Target, a WGR domain-containing protein from Paenibacillus: MMTIRHSIACDGSDVLVRETGLRSFEVSIQARINPLGKGNVLETFAGLEEAVAAAEHFCKLHAAAKEQGYHLEEGYFVKVDKPKHHVGRLLQERKSPDDLAALLLAQI

Starting binder, a nanobody: QVQLVESGGGLVQPGGSLRLSCAASGFTLSNYSMYWVRQAPGKGPEWLSHMNSSPGTVKYTDSVKGRFTISRDNAKNTLYLQMNSLKPDDTAVYYCVALDRLKGFKLYWGQGTQVTVSS

The two are predicted to dock like this:
Amino acid sequence: MMTIRHSIACDGSDVLVRETGLRSFEVSIQARINPLGKGNVLETFAGLEEAVAAAEHFCKLHAAAKEQGYHLEEGYFVKVDKPKHHVGRLLQERKSPDDLAALLLAQI
Amino acid sequence: QVQLVESGGGLVQPGGSLRLSCAASGFTLSNYSMYWVRQAPGKGPEWLSHMNSSPGTVKYTDSVKGRFTISRDNAKNTLYLQMNSLKPDDTAVYYCVALDRLKGFKLYWGQGTQVTVSS
Repeated sequence: MMTIRHSIACDGSDVLVRETGLRSFEVSIQARINPLGKGNVLETFAGLEEAVAAAEHFCKLHAAAKEQGYHLEEGYFVKVDKPKHHVGRLLQERKSPDDLAALLLAQI
Repeated sequence: QVQLVESGGGLVQPGGSLRLSCAASGFTLSNYSMYWVRQAPGKGPEWLSHMNSSPGTVKYTDSVKGRFTISRDNAKNTLYLQMNSLKPDDTAVYYCVALDRLKGFKLYWGQGTQVTVSS
């Protein structure tokens, strides 16, 4: 069973950092009202500090995307008639909420 | 009450210049990330440029880089877009947008100002 190393509350969901092996830390999101449901894996990191920072950063990105009418679906920010944005990639590239807002303001 | 009011639009010939202004009230402009976005008839919005509150990073979309310049005057609480070498394809409604990073990343839009580039 994976070991939970960190948990952050994000607008009705929990963002979890799970240690899944040596130098393997999974960041995932799980709805609080459905705690036994499948979570969405966002990205895996080699370091705990890096994974915790990514989990905290995700909450900001999620809030910015939600304000623009995007929702999270299978590790992507998605909106009808708009390009998908892979969350794991956004976290690895350390995109700021400002940079994300610019991407989401672009037309298809 | 947060307000953004654009001005400075109008009719201009190709190759001409315009400076758009965006007067902000109800917040301190330097505390927000500020954006210029345009929307041509029958098209979706296009991000043009933005500047962060600090350290003042400025970015441009490729189609306007070298022709458009974003700036701000904190004393006047006003954002500017200097547009040079205007082309017919620049015809659009231009919007000023503010990102509130402190209150849930809410976006505040101005009413827009029309820019028409035509002979």

Residues are numbered sequentially along each chain, not by an antibody scheme. All structures and binding outcomes here were computed, not measured.

The site was mostly helical: one stretch of the target supplied K60, A63, A64, E67 and Q68, and another P97, D98, D99, A101, A102 and L105. The nanobody's CDR3 loop lay against the first stretch and reached target D98, as did CDR1, while CDR2 formed a salt bridge with target D99. Framework residues V37, W47 and W109 covered target A102 and L105, and the backbone of binder G44 and P45 hydrogen-bonded to target Q107.

Each design changed the best binder so far, the incumbent, and was compared with it. Changes always refer to binder residues.

## Design 1

With Y35F+R101Y+K106N in place, predicted binding was far weaker than for the incumbent. In CDR1, Y35 had hydrogen-bonded to the backbone of target D98 and packed against target A101, A102 and L105. Phenylalanine keeps the ring but lacks the hydroxyl. In CDR3, R101 had formed a salt bridge with target D98 and K106 had rested on target E67, so two positive charges also vanished beside acids. No reliable pose emerged, leaving these as possible causes.

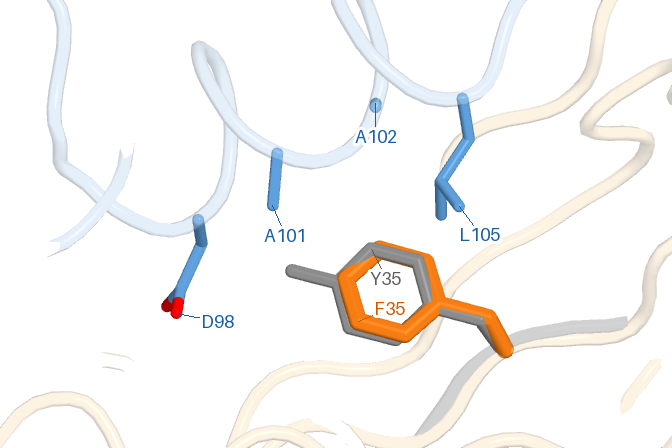
Y35F overlaid on the earlier pose, with the old side chain gray, the new one orange, and target D98, A101, A102 and L105 blue. Throughout, dashed lines are the polar contacts of just the one model drawn; the text follows the consensus of the predictions, so the two can differ.

## Design 2

Per the model, R101H+K106R moved binding far below the incumbent's. Histidine is shorter than arginine and mostly neutral, a poor substitute in a salt bridge with target D98. Arginine at 106 kept the charge near target E67 but added a broad, flat tip. The model could not place this binder confidently, and neither change could be blamed separately.

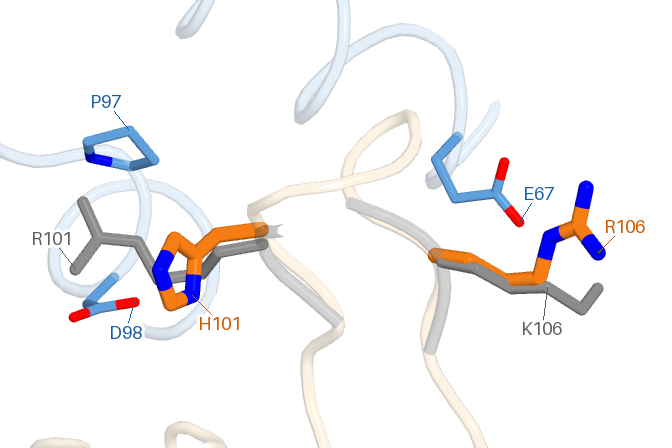
R101H+K106R overlaid on the earlier pose, with target E67, P97 and D98.

## Design 3

The H50R+F105W+K106R variant was predicted to associate less readily than the incumbent. H50, in CDR2, had only grazed target D98, D99 and A102, whereas F105, in CDR3, had packed against target K60, A63, A64 and P97. All three replacements were larger, so crowding may have outweighed any attraction between arginine and the acids, though the pose was too uncertain to tell.

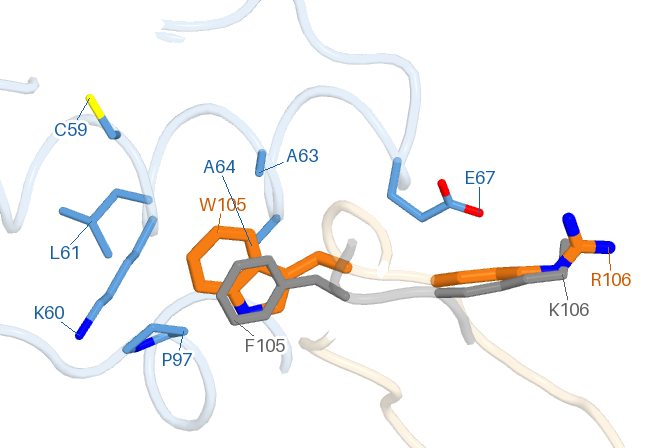
F105W+K106R overlaid on the earlier pose, with target residues including K60, A63, A64, E67 and P97.

## Design 4

Versus the incumbent, S33R+N52Y+F105D bound far worse in the prediction, and had no dependable pose. Small S33 in CDR1 had hydrogen-bonded to target D98, which N52 in CDR2 also brushed, and both became bulky. Aspartate at 105 replaced a ring with a charge facing the target's alanines and proline, which would offer little compensation for the water it must shed.

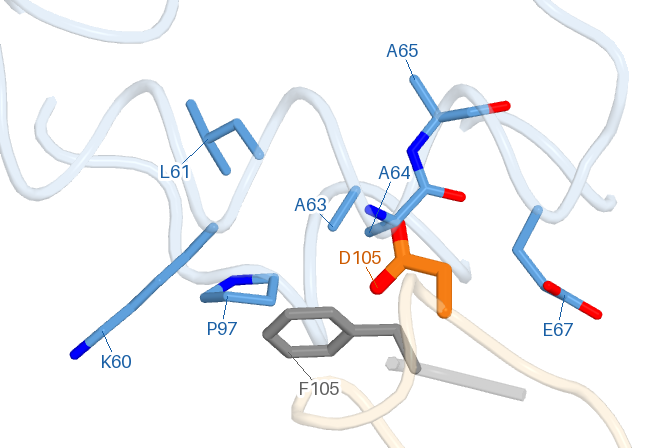
F105D overlaid on the earlier pose, with target residues including K60, A63, A64 and P97.

## Design 5

With Y35I+G104D+K106Y in place, modelled binding fell far short of the incumbent's. Isoleucine could not supply the side-chain hydrogen bond of Y35. G104, in CDR3, had lain at the edge of target A63 and E67, so the design added a negative charge near that glutamate while removing the positive one at 106. Repulsion was plausible, but the pose was unresolved.

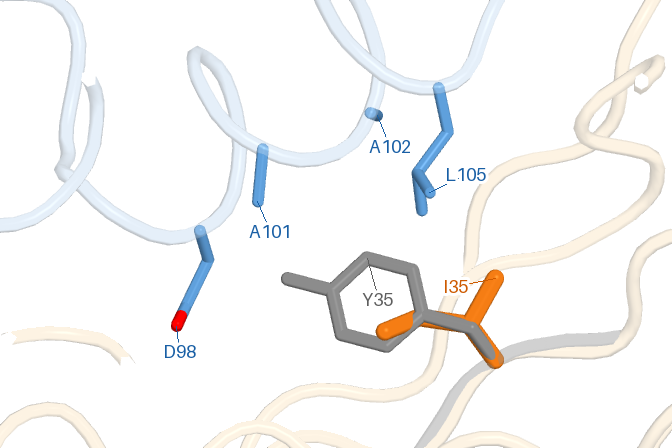
Y35I overlaid on the earlier pose, with target D98, A101, A102 and L105.

## Design 6

After H50Y+L99Q+G104D, computed binding dropped far below the incumbent's. Binder L99, in CDR3, had packed against target D98. Glutamine made that position polar, tyrosine added bulk at 50 near the same acid, and aspartate again stood to approach target E67. Without a trustworthy pose, their effects could not be separated.

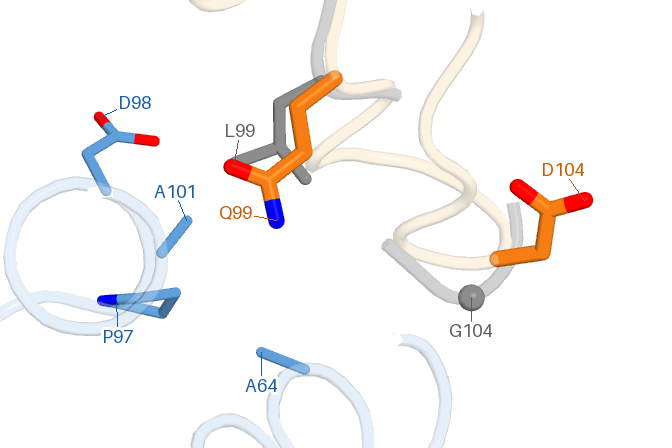
L99Q+G104D overlaid on the earlier pose, with target A64, P97, D98 and A101.

## Design 7

The R101K+F105Y variant was predicted to associate more readily than the incumbent. Lysine kept the packing and salt bridge with target D98, and tyrosine covered target K60, A63, A64 and P97 as phenylalanine had. Binder H50 and K59 also gained packing against target D99. Preserving the charge and ring may have let the interface settle more closely. Both changes were carried forward in the new incumbent.

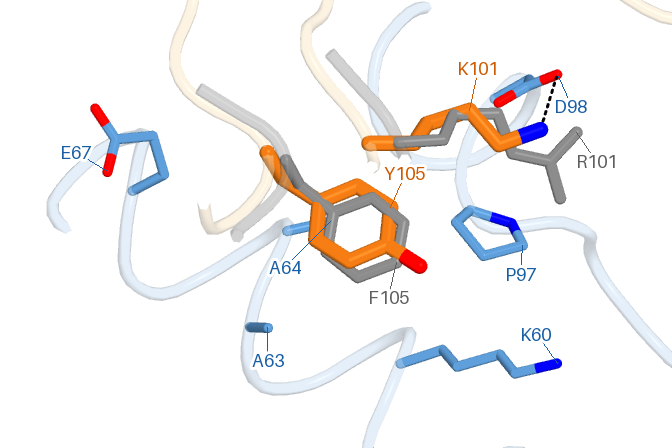
F105Y+R101K, with target K60, A63, A64, E67, P97 and D98.

## Design 8

Versus the incumbent, N52A+Y105F+L107I was expected to bind far worse, and its pose was uncertain. Alanine removed the amide of N52, which by now packed against target D98. Isoleucine moved a branch closer to the backbone at 107, where CDR3 met target Q68. Phenylalanine at 105 had been compatible with the starting interface, so the other changes seemed likelier to explain so large a loss.

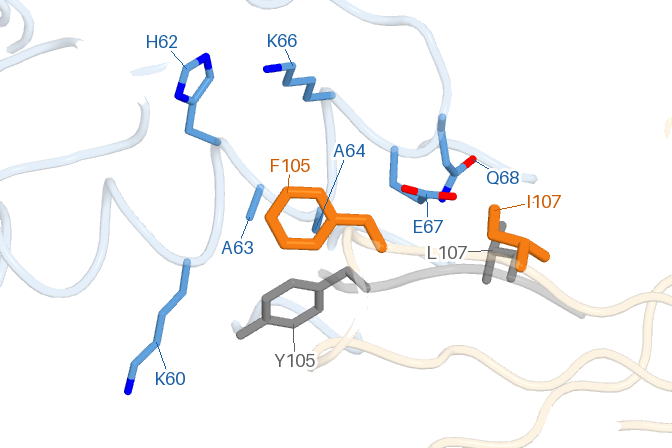
Y105F+L107I overlaid on the earlier pose, with target residues including K60, A63, A64, E67 and Q68.

## Design 9

With S33A+Y35R+G104P in place, predicted binding was far weaker than for the incumbent. Both CDR1 hydroxyls that had engaged target D98 were gone. Arginine at 35 brought a charge to the nonpolar patch of target A101, A102 and L105, and proline restricted the CDR3 backbone. Any of these might explain why no convincing pose was found.

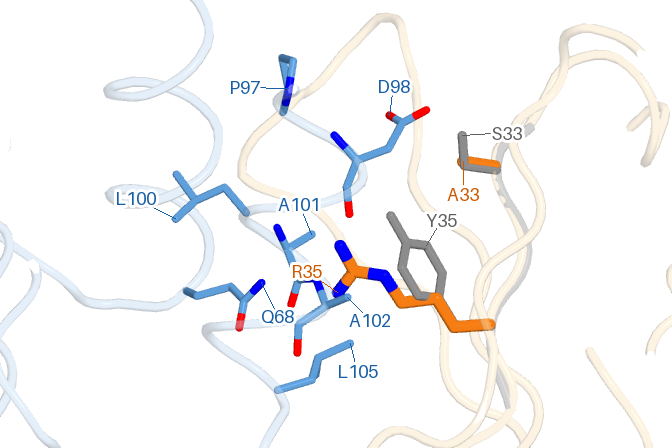
Y35R+S33A overlaid on the earlier pose, with target residues including D98, A101, A102 and L105.

## Design 10

Per the model, P55D+L107I moved binding down from the incumbent's. Position 55, in CDR2, had no lasting target contact before or after, and I107 still packed against target Q68. The differences lay elsewhere: binder H50 traded its hydrogen bond and packing from target D99 to D98, binder N52 gained a hydrogen bond to D98, and binder Y35 lost its packing on target A101. Here, added contacts with one acid did not mean a better interface overall.

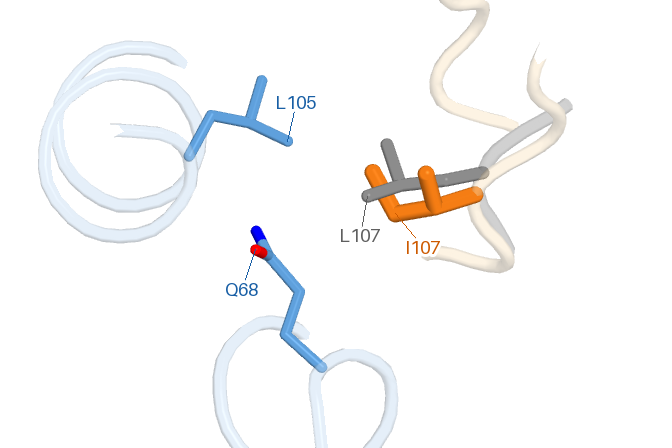
L107I, with target Q68 and L105.

## Design 11

The Y35M+Y105N variant was predicted to associate far less readily than the incumbent, and could not be positioned with confidence. Flexible methionine lacked the hydroxyl that had reached the target D98 backbone, and small, polar asparagine could hardly cover target A63, A64 and P97. Losing a ring from each helical stretch probably cost too much packing.

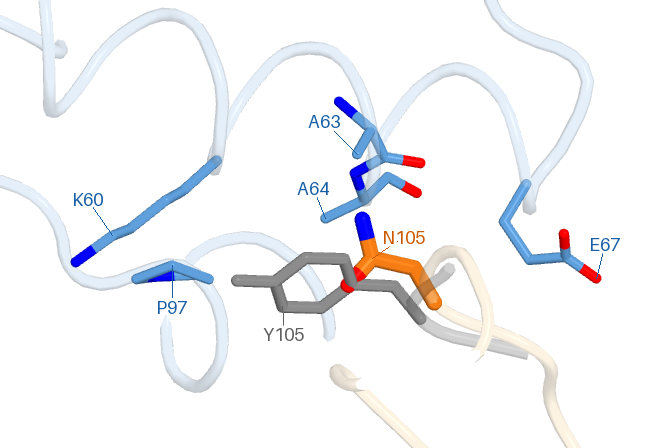
Y105N overlaid on the earlier pose, with target K60, A63, A64, E67 and P97.

## Design 12

Versus the incumbent, Y35T+G104A bound far worse in the model. Threonine has a hydroxyl but is probably too short to bridge the target D98 backbone and target L105 as tyrosine had. Alanine added just a methyl near target A63 and E67, although replacing glycine can alter a loop. No firm pose was available to distinguish these explanations.

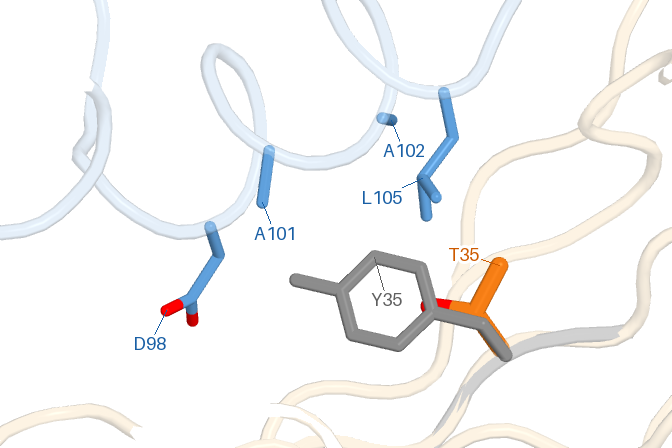
Y35T overlaid on the earlier pose, with target D98, A101, A102 and L105.

## Design 13

With N52D+L99R+L107A in place, computed binding was far weaker than for the incumbent, and the pose was unreliable. Aspartate at 52 would face target D98, like charge against like. Arginine might attract that acid but was a long, charged replacement for binder L99, and alanine removed most of the side chain that had rested on target Q68.

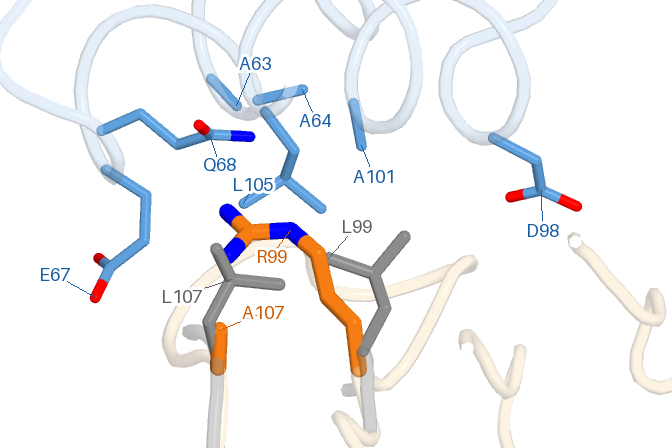
L99R+L107A overlaid on the earlier pose, with target residues including Q68, D98, A101 and L105.

## Design 14

Per the model, S33T+K101H+G104K moved binding above the incumbent's. T33 kept the hydrogen bond to target D98 and added packing, as its extra methyl would allow. H101 replaced the packing and salt bridge at D98 with a hydrogen bond. K104 only skimmed target D11, A63 and E67, though its charge may have suited those acids.

No single change could be credited, and all were carried forward. The salt bridge from 101 was evidently dispensable here, which cast suspicion on K106R in design 2, albeit in a different background.

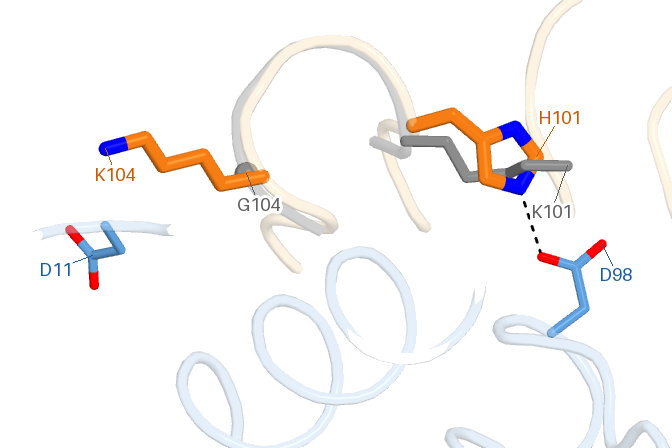
G104K+K101H, with target D11 and D98.

## Design 15

The Y35L+K106N variant was predicted to associate far less readily than the incumbent. Leucine was suitably nonpolar for target A101, A102 and L105 but lacked tyrosine's reach and hydroxyl. Asparagine shortened and neutralized the side chain beside target E67. As in design 1, altering both positions left no credible pose.

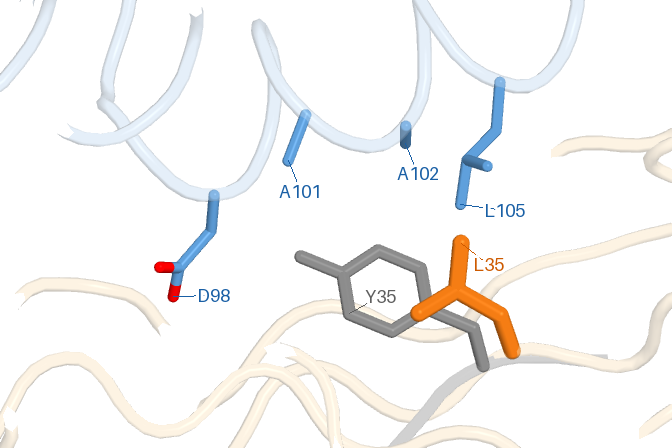
Y35L, with target D98, A101, A102 and L105.

## Design 16

Versus the incumbent, K104M+Y105I was expected to bind far worse. Methionine removed the charge near target D11 and E67, and isoleucine replaced the flat ring over target K60, A63, A64 and P97. The pose was indeterminate, but the result suggested that being hydrophobic might not suffice at 105.

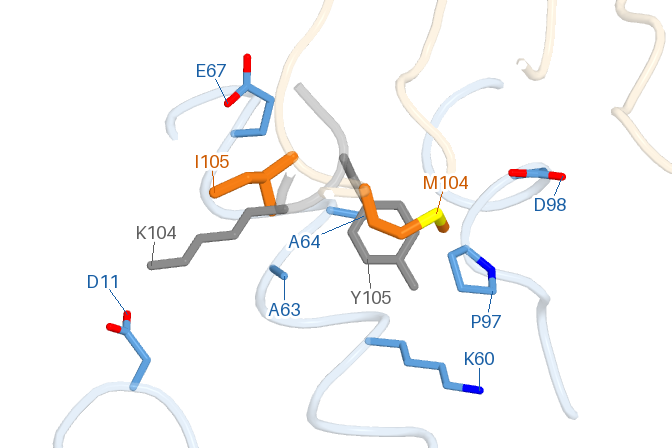
Y105I+K104M overlaid on the earlier pose, with target residues including D11, K60, A63, A64, E67 and P97.

## Design 17

With T57S+L99M+L102A in place, predicted binding was stronger than for the incumbent. Binder L99 had by then made only glancing contact with target D98 and A101, whereas the longer, more flexible M99 packed against both. Binder N52 also gained a hydrogen bond to D98. Binder positions 57 and 102 had no persistent target contact before or after, making methionine the likeliest contributor, though indirect effects remained possible. All three changes were kept.

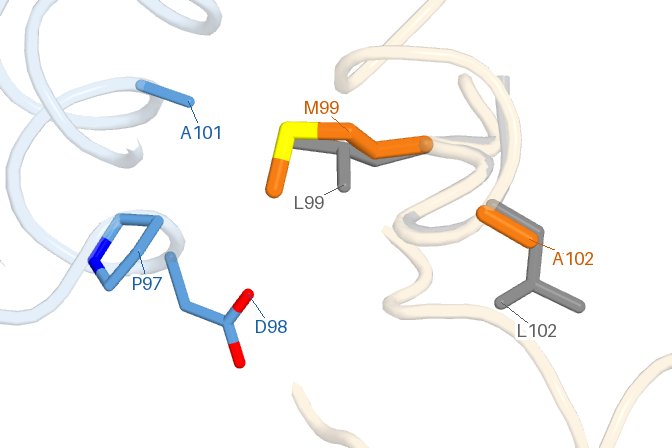
L99M+L102A, with target P97, D98 and A101.

## What the predictions favored

Design 17 was the best overall, with a confidently modelled interface and far better predicted binding than the start. It carried S33T+T57S+L99M+R101H+L102A+G104K+F105Y.

Final sequence: QVQLVESGGGLVQPGGSLRLSCAASGFTLSNYTMYWVRQAPGKGPEWLSHMNSSPGSVKYTDSVKGRFTISRDNAKNTLYLQMNSLKPDDTAVYYCVAMDHAKKYKLYWGQGTQVTVSS

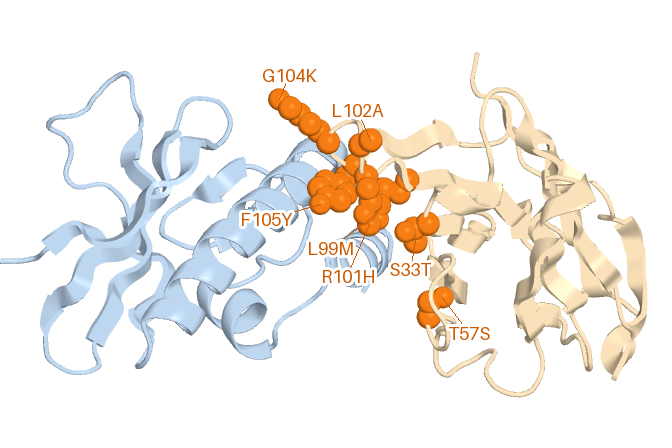
The final complex, with the target pale blue, the binder pale orange, and side chains that differ from the start as orange spheres.

The predictions favored surrounding target D98 with hydrogen-bonding partners (binder T33, Y35, N52 and H101), with flexible, nonpolar M99 packed alongside. Target D99 was met by a hydrogen bond from binder H50 and a salt bridge from binder K59.

The target's nonpolar patches favored aromatic rings. Binder Y35 and framework W47 and W109 together covered target A101, A102 and L105, while tyrosine or phenylalanine at binder 105 lay over target K60, A63, A64 and P97. At the edges, binder K106 and L107 met target E67 and Q68, and the backbone of binder P45 bonded to target Q107.

Because changes always came in groups, the cautions were inferences. The predictions argued against replacing binder Y35, K106 or L107, putting tryptophan or a non-aromatic residue at 105, enlarging 50 or 52, and bringing acidic side chains near target E67 or D98.